A binder for this site has to cover greasy helical surfaces that lie close to charged side chains. Burying hydrocarbon is generally favorable, but stripping water from a charge is costly unless a partner takes its place. The target is a phytoene/squalene synthase family protein from Microbacteriaceae, possibly a single domain of it. All structures and outcomes here are computed, and none comes from an experiment.

Target sequence: MSAPHPVKAAARLSLYDRVAEETASIVIRRYSTSFGLASRLLGPGVRQNVENIYALVRVADEIVDGAAEQAGMDVPGAGRVLDALERETEQAMEHGFSANLVVHAFALTAREVSFGSELTAQFFESMLMDLRHKLLDQASFERYVYGSAEVVGLMLL

Starting minibinder: NIFDILDEEDVKKIKKFLDENPEVRYDFIRHLFYAFRLLSQGFIEEAEKELRKMLQALKDYVNQ

Co-folded model of the target and the binder:
């Protein structure tokens, strides 16, 4: 039942860790100039953690209403991809590794800040609801988007 | 762009304020993600409005 202990005091980042964090930073830079500029109002450590979380959120957004749909994936298929992303994320948080660089960088943050799977489960449930309700009106969509933003805020409190 | 309302001194004051006030930093991060989710889903004007309101409020507070 017990989760593994988070890594205390940062060990020197491996090359793989640094590449994963650079990947997260690239995702932000390429997908949102406004987010990238706004994140510069944060101190460098907090900024990297925000970027690592943002990159995972962005990948989930692409599954829900982006690249997955453009590739021809239907809603049940996107749901399975989202579930797989959640499982990989939880495993990476527990073991400190993922072959998905975005998930790996996210796990570095989760272990450093010491938040657990309860918050990630709430986030992924919110994304699943967005996927299931993307045919609804704009007001319903905005409500679900607000919920996922709230969970991300709690991750870094 | 929406960050034209902040000069270099505003940025320095806001960075210091956020560094020193975790609850405000939490609200900033939460609103940033909210605006980003709106932008990624095509609600561009709404996202920019949210960001501008947030930045203006921070600017006003640190300059009072």
């Amino acid at each position: 039942m017990s989760a593994p202990h988070p890594v205390k005091a940062a060990a020197r980042l491996s090359l793989y860790d640094r590449v994963a964090e650079e990947t997260a930073s690239i995702v932000i830079r390429r997908y949102s100039t406004s987010f990238g500029l706004a994140s510069r109002l944060l101190g460098p450590g907090v900024r990297q953690n925000v970027e690592n979380i943002y990159a995972l959120v962005r990948v989930a957004d692409e599954i829900v209403d982006g690249a997955a749909e453009q590739a021809g994936m239907d809603v049940p298929g996107a749901g399975r991809v989202l579930d797989a992303l959640e499982r990989e994320t939880e495993q990476a948080m527990e073991h400190g590794f993922s072959a998905n660089l975005v998930v790996h960088a996210f796990a570095l943050t989760a272990r450093e800040v010491s938040f657990g799977s309860e918050l990630t489960a709430q986030f992924f449930e919110s994304m699943l609801m967005d996927l299931r309700h993307k045919l609804l009106d704009q007001a319903s969509f905005e409500r679900y988007v607000y919920g996922s933003a709230e969970v991300v805020g709690l991750m870094l409190l | 762009n929406i960050f034209d309302i902040l000069d270099e001194e505003d940025v320095k004051k806001i960075k210091k304020f956020l560094d020193e006030n975790p609850e405000v930093r939490y609200d900033f991060i939460r609103h940033l993600f909210y605006a980003f989710r709106l932008l990624s889903q095509g609600f561009i004007e709404e996202a920019e409005k949210e960001l501008r309101k947030m930045l203006q409020a921070l600017k006003d507070y640190v300059n009072q």

The binder has three helices, with the second supplying most of the contacts. Each variant is built on the best design so far, the template, and compared with it. Every swap is in the binder.

## I29->E

Binder I29, in helix 2, packs against target L42, V50 and L156. Grafting I29->E onto the template is predicted to loosen its grip drastically. No reliable bound arrangement emerges, probably because a carboxylate among these aliphatic side chains would lose its water and find no countercharge.

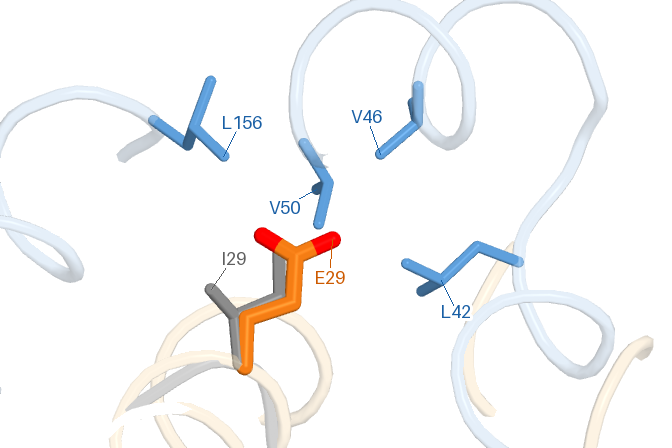
I29->E overlaid on the template's pose near target L42, V50 and L156, with the old side chain gray, the new one orange and target residues blue. Each close-up shows one of several predicted models, with close polar atoms joined by dashes; a bond that most other predictions lack is treated as absent in the text.

## K15->D + R30->Y + F36->V

K15, in helix 1, lies against target L41. In helix 2, R30 bonds to target Y146 and E150, and F36 contacts target F35, Y54 and R58. With these swaps, predicted binding weakens sharply. The model cannot place this variant with confidence. Losing a salt bridge and hydrophobic cover together could be responsible, but the blame cannot be divided.

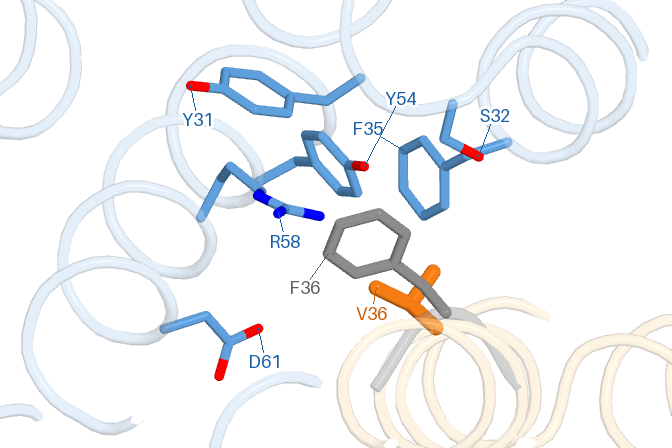
F36->V overlaid on the template's pose near target F35, Y54 and R58.

## F3->N + E23->V

F3, in the binder's N-terminal loop, covers target S34, L37 and A38, while E23 in helix 2 only grazes target L157. Carrying both swaps, the binder is expected to attach less firmly. N3 hardly reaches target L37, and V23 makes no lasting contact. The lost aromatic cover is the likelier cause, though the swaps are not separated.

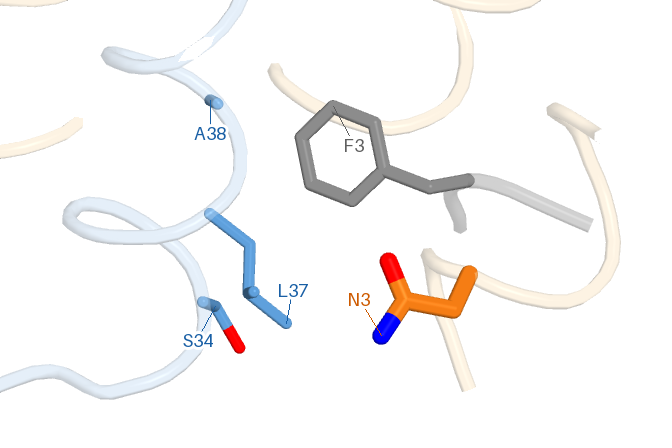
F3->N beside target S34, L37 and A38.

## F3->Q

Here F3, over that same patch, is changed alone. Compared with the template, the F3->Q variant shows a loss of predicted affinity. Q3 finds no stable partner and the binder shifts. Its E8 gains a salt bridge to target R40, but helix 2 loses contacts with target A38, V50 and G153. A hydrophobic residue at position 3 seems to help seat the binder.

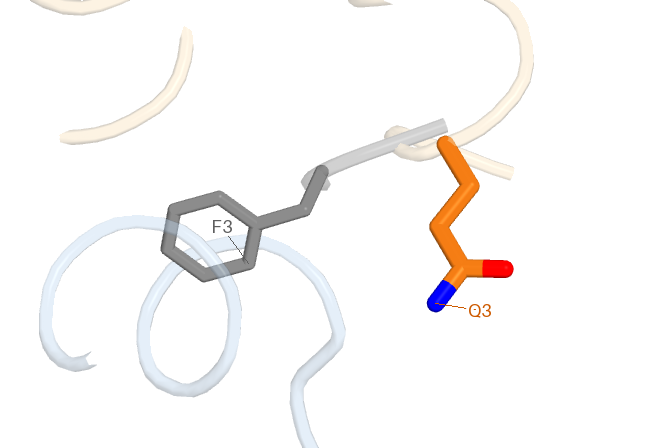
F3->Q, with the old binder overlaid on the new pose and no target residue close enough to draw.

## L39->H

L39, late in helix 2, only brushes target S32. The L39->H variant is predicted to gain a great deal of affinity. H39 packs on target F35, as binder A35 now does, and binder I2 reaches target S34. A flat, partly polar ring may suit this border between an aromatic residue and serines better than leucine does. This variant becomes the template.

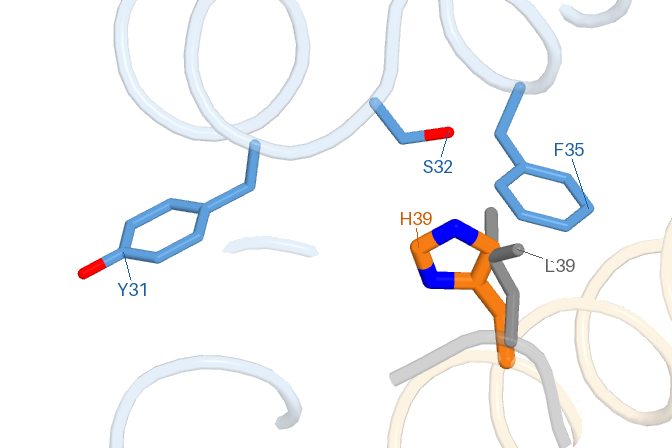
L39->H beside target Y31, S32 and F35.

## F3->L + Q41->R

F3 now contacts target L37, A38 and L41, and Q41, at the end of helix 2, skims target D61 and D65. Grafting these swaps onto the template leaves its predicted grip about the same. L3 keeps only target L37, while R41 forms salt bridges with target D61 and D130 and packs on D65 and F141. The new charge pairs may offset lost packing, or neither swap may matter much. Neither is carried forward.

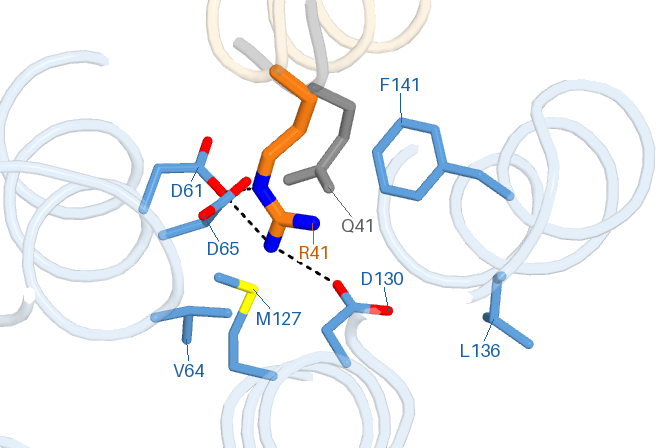
Q41->R beside target D61, D65, D130 and F141.

## I2->T + L32->V + S40->K

I2, in the opening loop, rests on target S34. In helix 2, L32 contacts target F35 and S40 hydrogen-bonds to target D61. With these swaps, modelled binding weakens. T2 lets go, V32 touches target F35 and A38, and K40 lies along target R58 and D61, bonding to the D65 backbone without forming a salt bridge. Binder A35 and H39 both lose target F35, so the cost may lie in disturbed packing nearby.

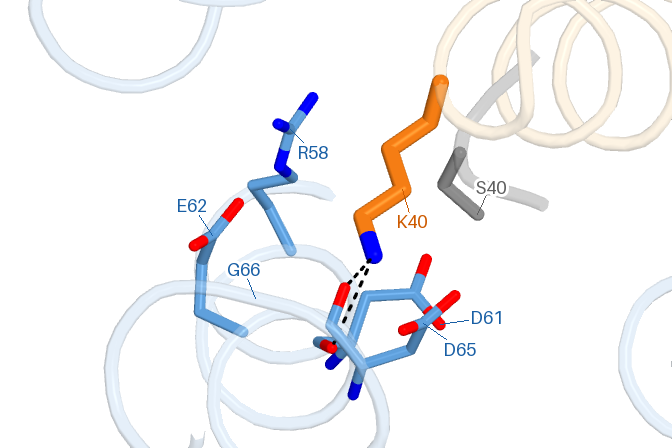
S40->K beside target R58, D61 and D65.

## I2->V

Here I2, with its contact to target S34, is changed alone. Carrying I2->V, the binder should attach about as firmly, by the model's estimate. Valine keeps the contact, suggesting that isoleucine's extra carbon adds little. The template keeps I2.

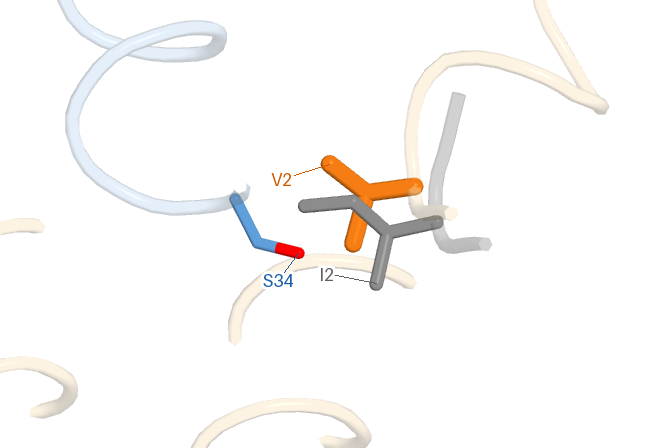
I2->V beside target S34.

## H39->I

The template's H39 sits against target F35. Compared with the template, the H39->I variant shows a loss of computed affinity. I39 merely grazes target S32, as leucine did, and binder A35 and L51 also lose target F35. Two aliphatic residues have now fared worse than histidine, which points to ring shape or polarity as the useful feature.

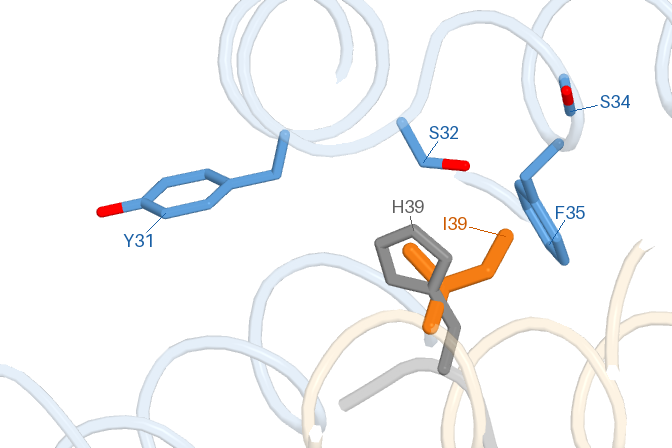
H39->I beside target S32, S34 and F35.

## F3->V + I14->N

F3 covers target L37, A38 and L41, and I14 in helix 1 also meets target L41. This variant is predicted to lose much of its affinity. V3 scarcely reaches the target, and N14 keeps its contact but presents an amide to a leucine. Binder R25 and I29 lose target L42 and V50, respectively. Both swaps thin the hydrophobic cover of one target helix, and their costs may add up.

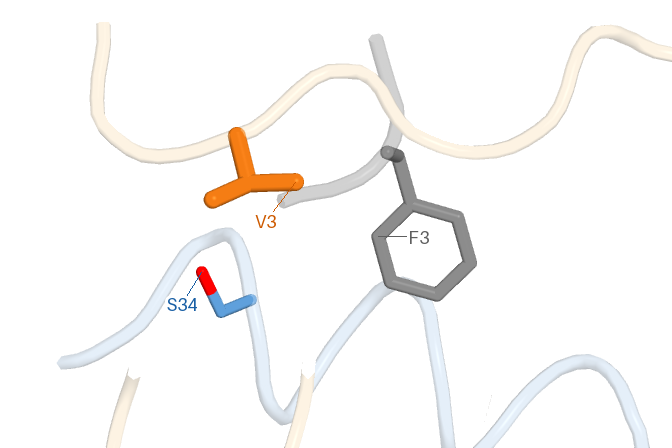
F3->V near target S34, with the old binder overlaid on the new pose.

## F33->W + R37->Q + A47->V

In the middle of helix 2, F33 nestles among target V50, I53, Y54, A149 and V152, while R37 pairs with target D61 and D130 and hydrogen-bonds to S148. A47, in helix 3, brushes target F35. Grafting these swaps onto the template loosens its predicted grip. W33 trades target V50, I53 and V152 for V57 and S148, Q37 makes neither salt bridge, and V47 has no lasting contact. An oversized ring and a missing charge are both plausible causes.

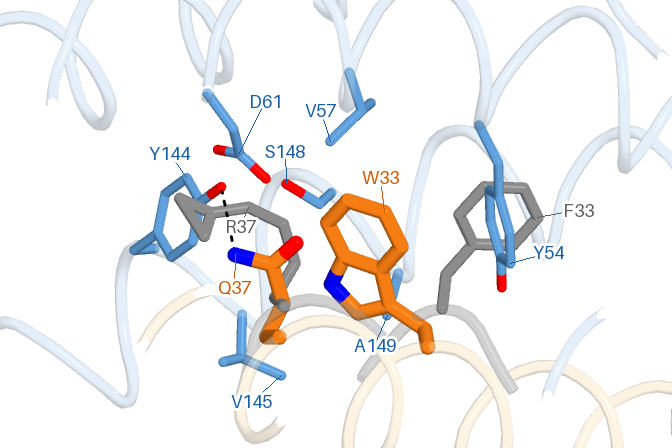
F33->W + R37->Q beside target Y54, V57, D61, S148 and A149.

## R30->K

R30 forms a salt bridge with target E150. With R30->K, predicted binding holds steady. Lysine keeps the bridge and also packs on target A149, so the guanidinium group appears dispensable. The template retains R30.

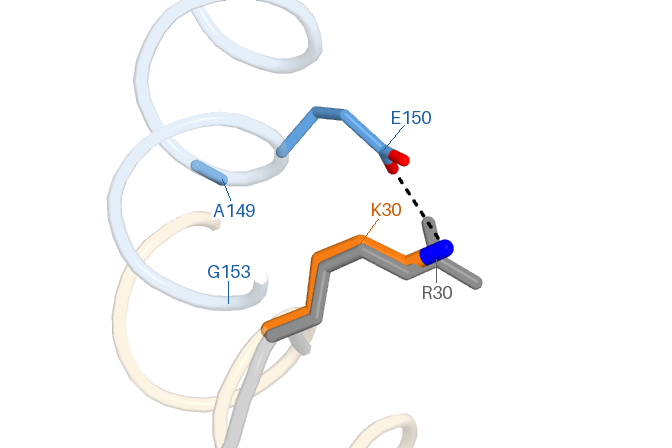
R30->K beside target A149, E150 and G153.

## F36->A + Q41->K

F36 lies against target Y54, V57 and R58, and Q41 barely reaches target D61 and D65. Carrying both swaps, the binder is expected to attach more firmly. A36 contacts target F35 and Y54, and K41 bridges target D61 and D130 while packing on F141. Binder F33 gains target F35, and H39 moves from that ring to target S32.

Lysine suits this acidic cluster, but arginine made the same bridges earlier, alongside F3->L, without a net gain. Less bulk at position 36 may therefore also help, by letting the helix settle. Neither swap is isolated, and both enter the template.

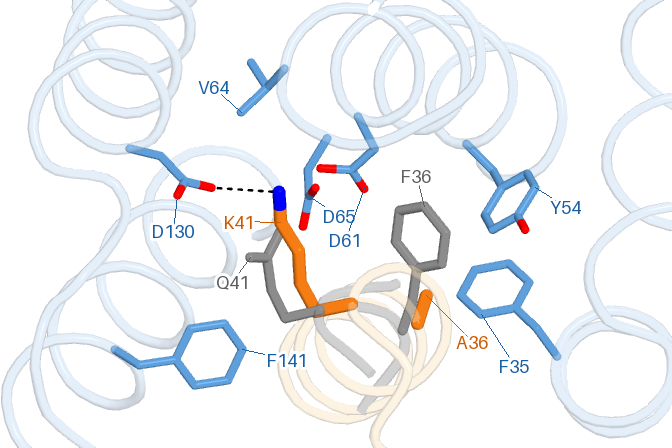
F36->A + Q41->K beside target F35, Y54, D61, D130 and F141.

## S40->A

S40 touches target R58 and D61 and hydrogen-bonds to the latter. Compared with the template, the S40->A variant shows essentially no change in predicted affinity. Alanine keeps the packing without the bond, which may be worth little when binder R37 and K41 already engage target D61. The template stays as it is.

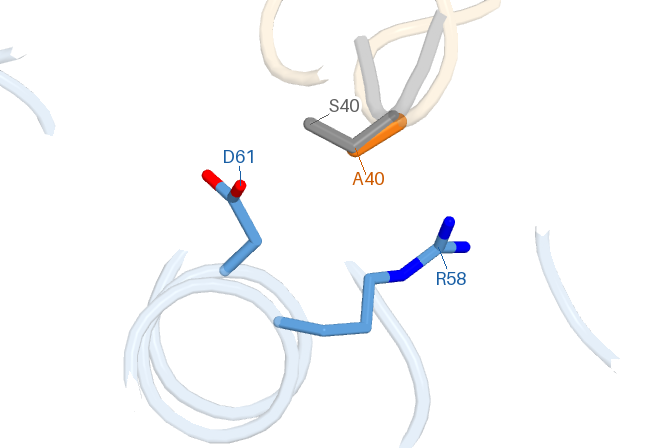
S40->A beside target R58 and D61.

## F3->L + Y26->H + S40->A

F3 now touches just target L37, and S40 bonds to target D61. Y26, early in helix 2, hydrogen-bonds to target E150 and covers target G153, L154 and L157. This variant is predicted to gain affinity. L3 and A40 preserve the packing of the old residues, while H26 gives up target E150 and L154 and bonds to the backbone of G153.

S40->A was neutral alone and F3->L belonged to a neutral pair, so that backbone bond is a tempting explanation, although Y26->H is never tested alone. All three swaps join the template.

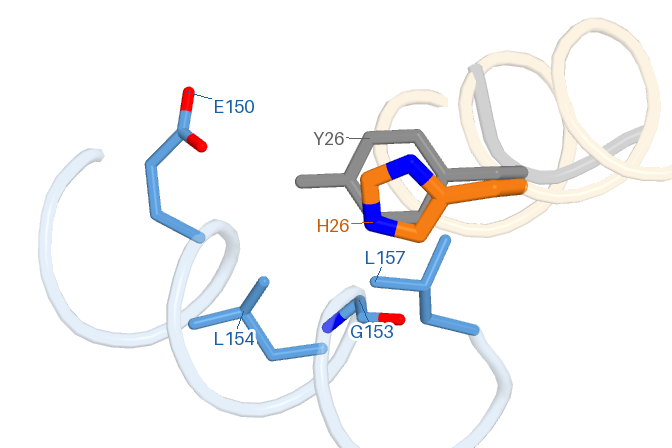
Y26->H beside target E150, G153, L154 and L157.

## R30->I + E46->R + L55->I

R30 bonds to target Y146 and E150. In helix 3, E46 has no stable partner and L55 grazes target L41. Grafting these swaps onto the template leaves its modelled grip largely unchanged. I30 packs on target Y146, A149 and E150, R46 pairs with target E142, and I55 contacts target L41. These additions may compensate for the lost salt bridge at position 30. The swaps are not kept.

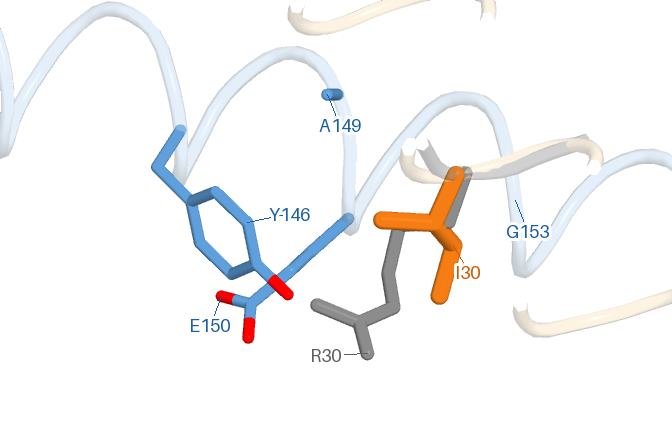
R30->I beside target Y146, A149 and E150.

## What this target wants

The best design carries F3->L + Y26->H + F36->A + L39->H + S40->A + Q41->K. Its interface is modelled with confidence, and it is predicted to bind far better than the starting design.

Final minibinder: NILDILDEEDVKKIKKFLDENPEVRHDFIRHLFYAARLHAKGFIEEAEKELRKMLQALKDYVNQ

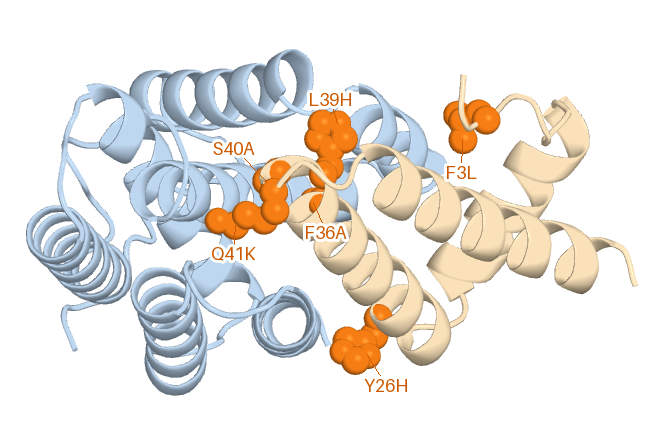
The final complex, with the target pale blue, the binder pale orange and the side chains that differ from the start as orange spheres.

The predictions favor a helix 2 that is hydrophobic in one stretch and basic in the next. Binder I29 and F33 fill the greasy surface around target V50, while R37 and K41 meet target D61 and D130. Binder L3 or F3 covers target L37, and the nonpolar face of helix 1, including I14, covers target L41.

Around that core, histidine at binder position 39 has the clearest support. Histidine at 26 and alanine at 36 are favored in combination with other swaps. Position 40 accepts serine or alanine, position 2 isoleucine or valine, and position 30 arginine or lysine, or even isoleucine with accompanying changes.

The predictions argue most directly against a carboxylate at 29, a polar amide at 3 and leucine or isoleucine at 39. Tryptophan at 33, a neutral residue at 37, lysine at 40 and asparagine at 14 are also suspect, though each appears only alongside other swaps. An added salt bridge does not by itself guarantee better predicted binding, so judge it together with the packing around it.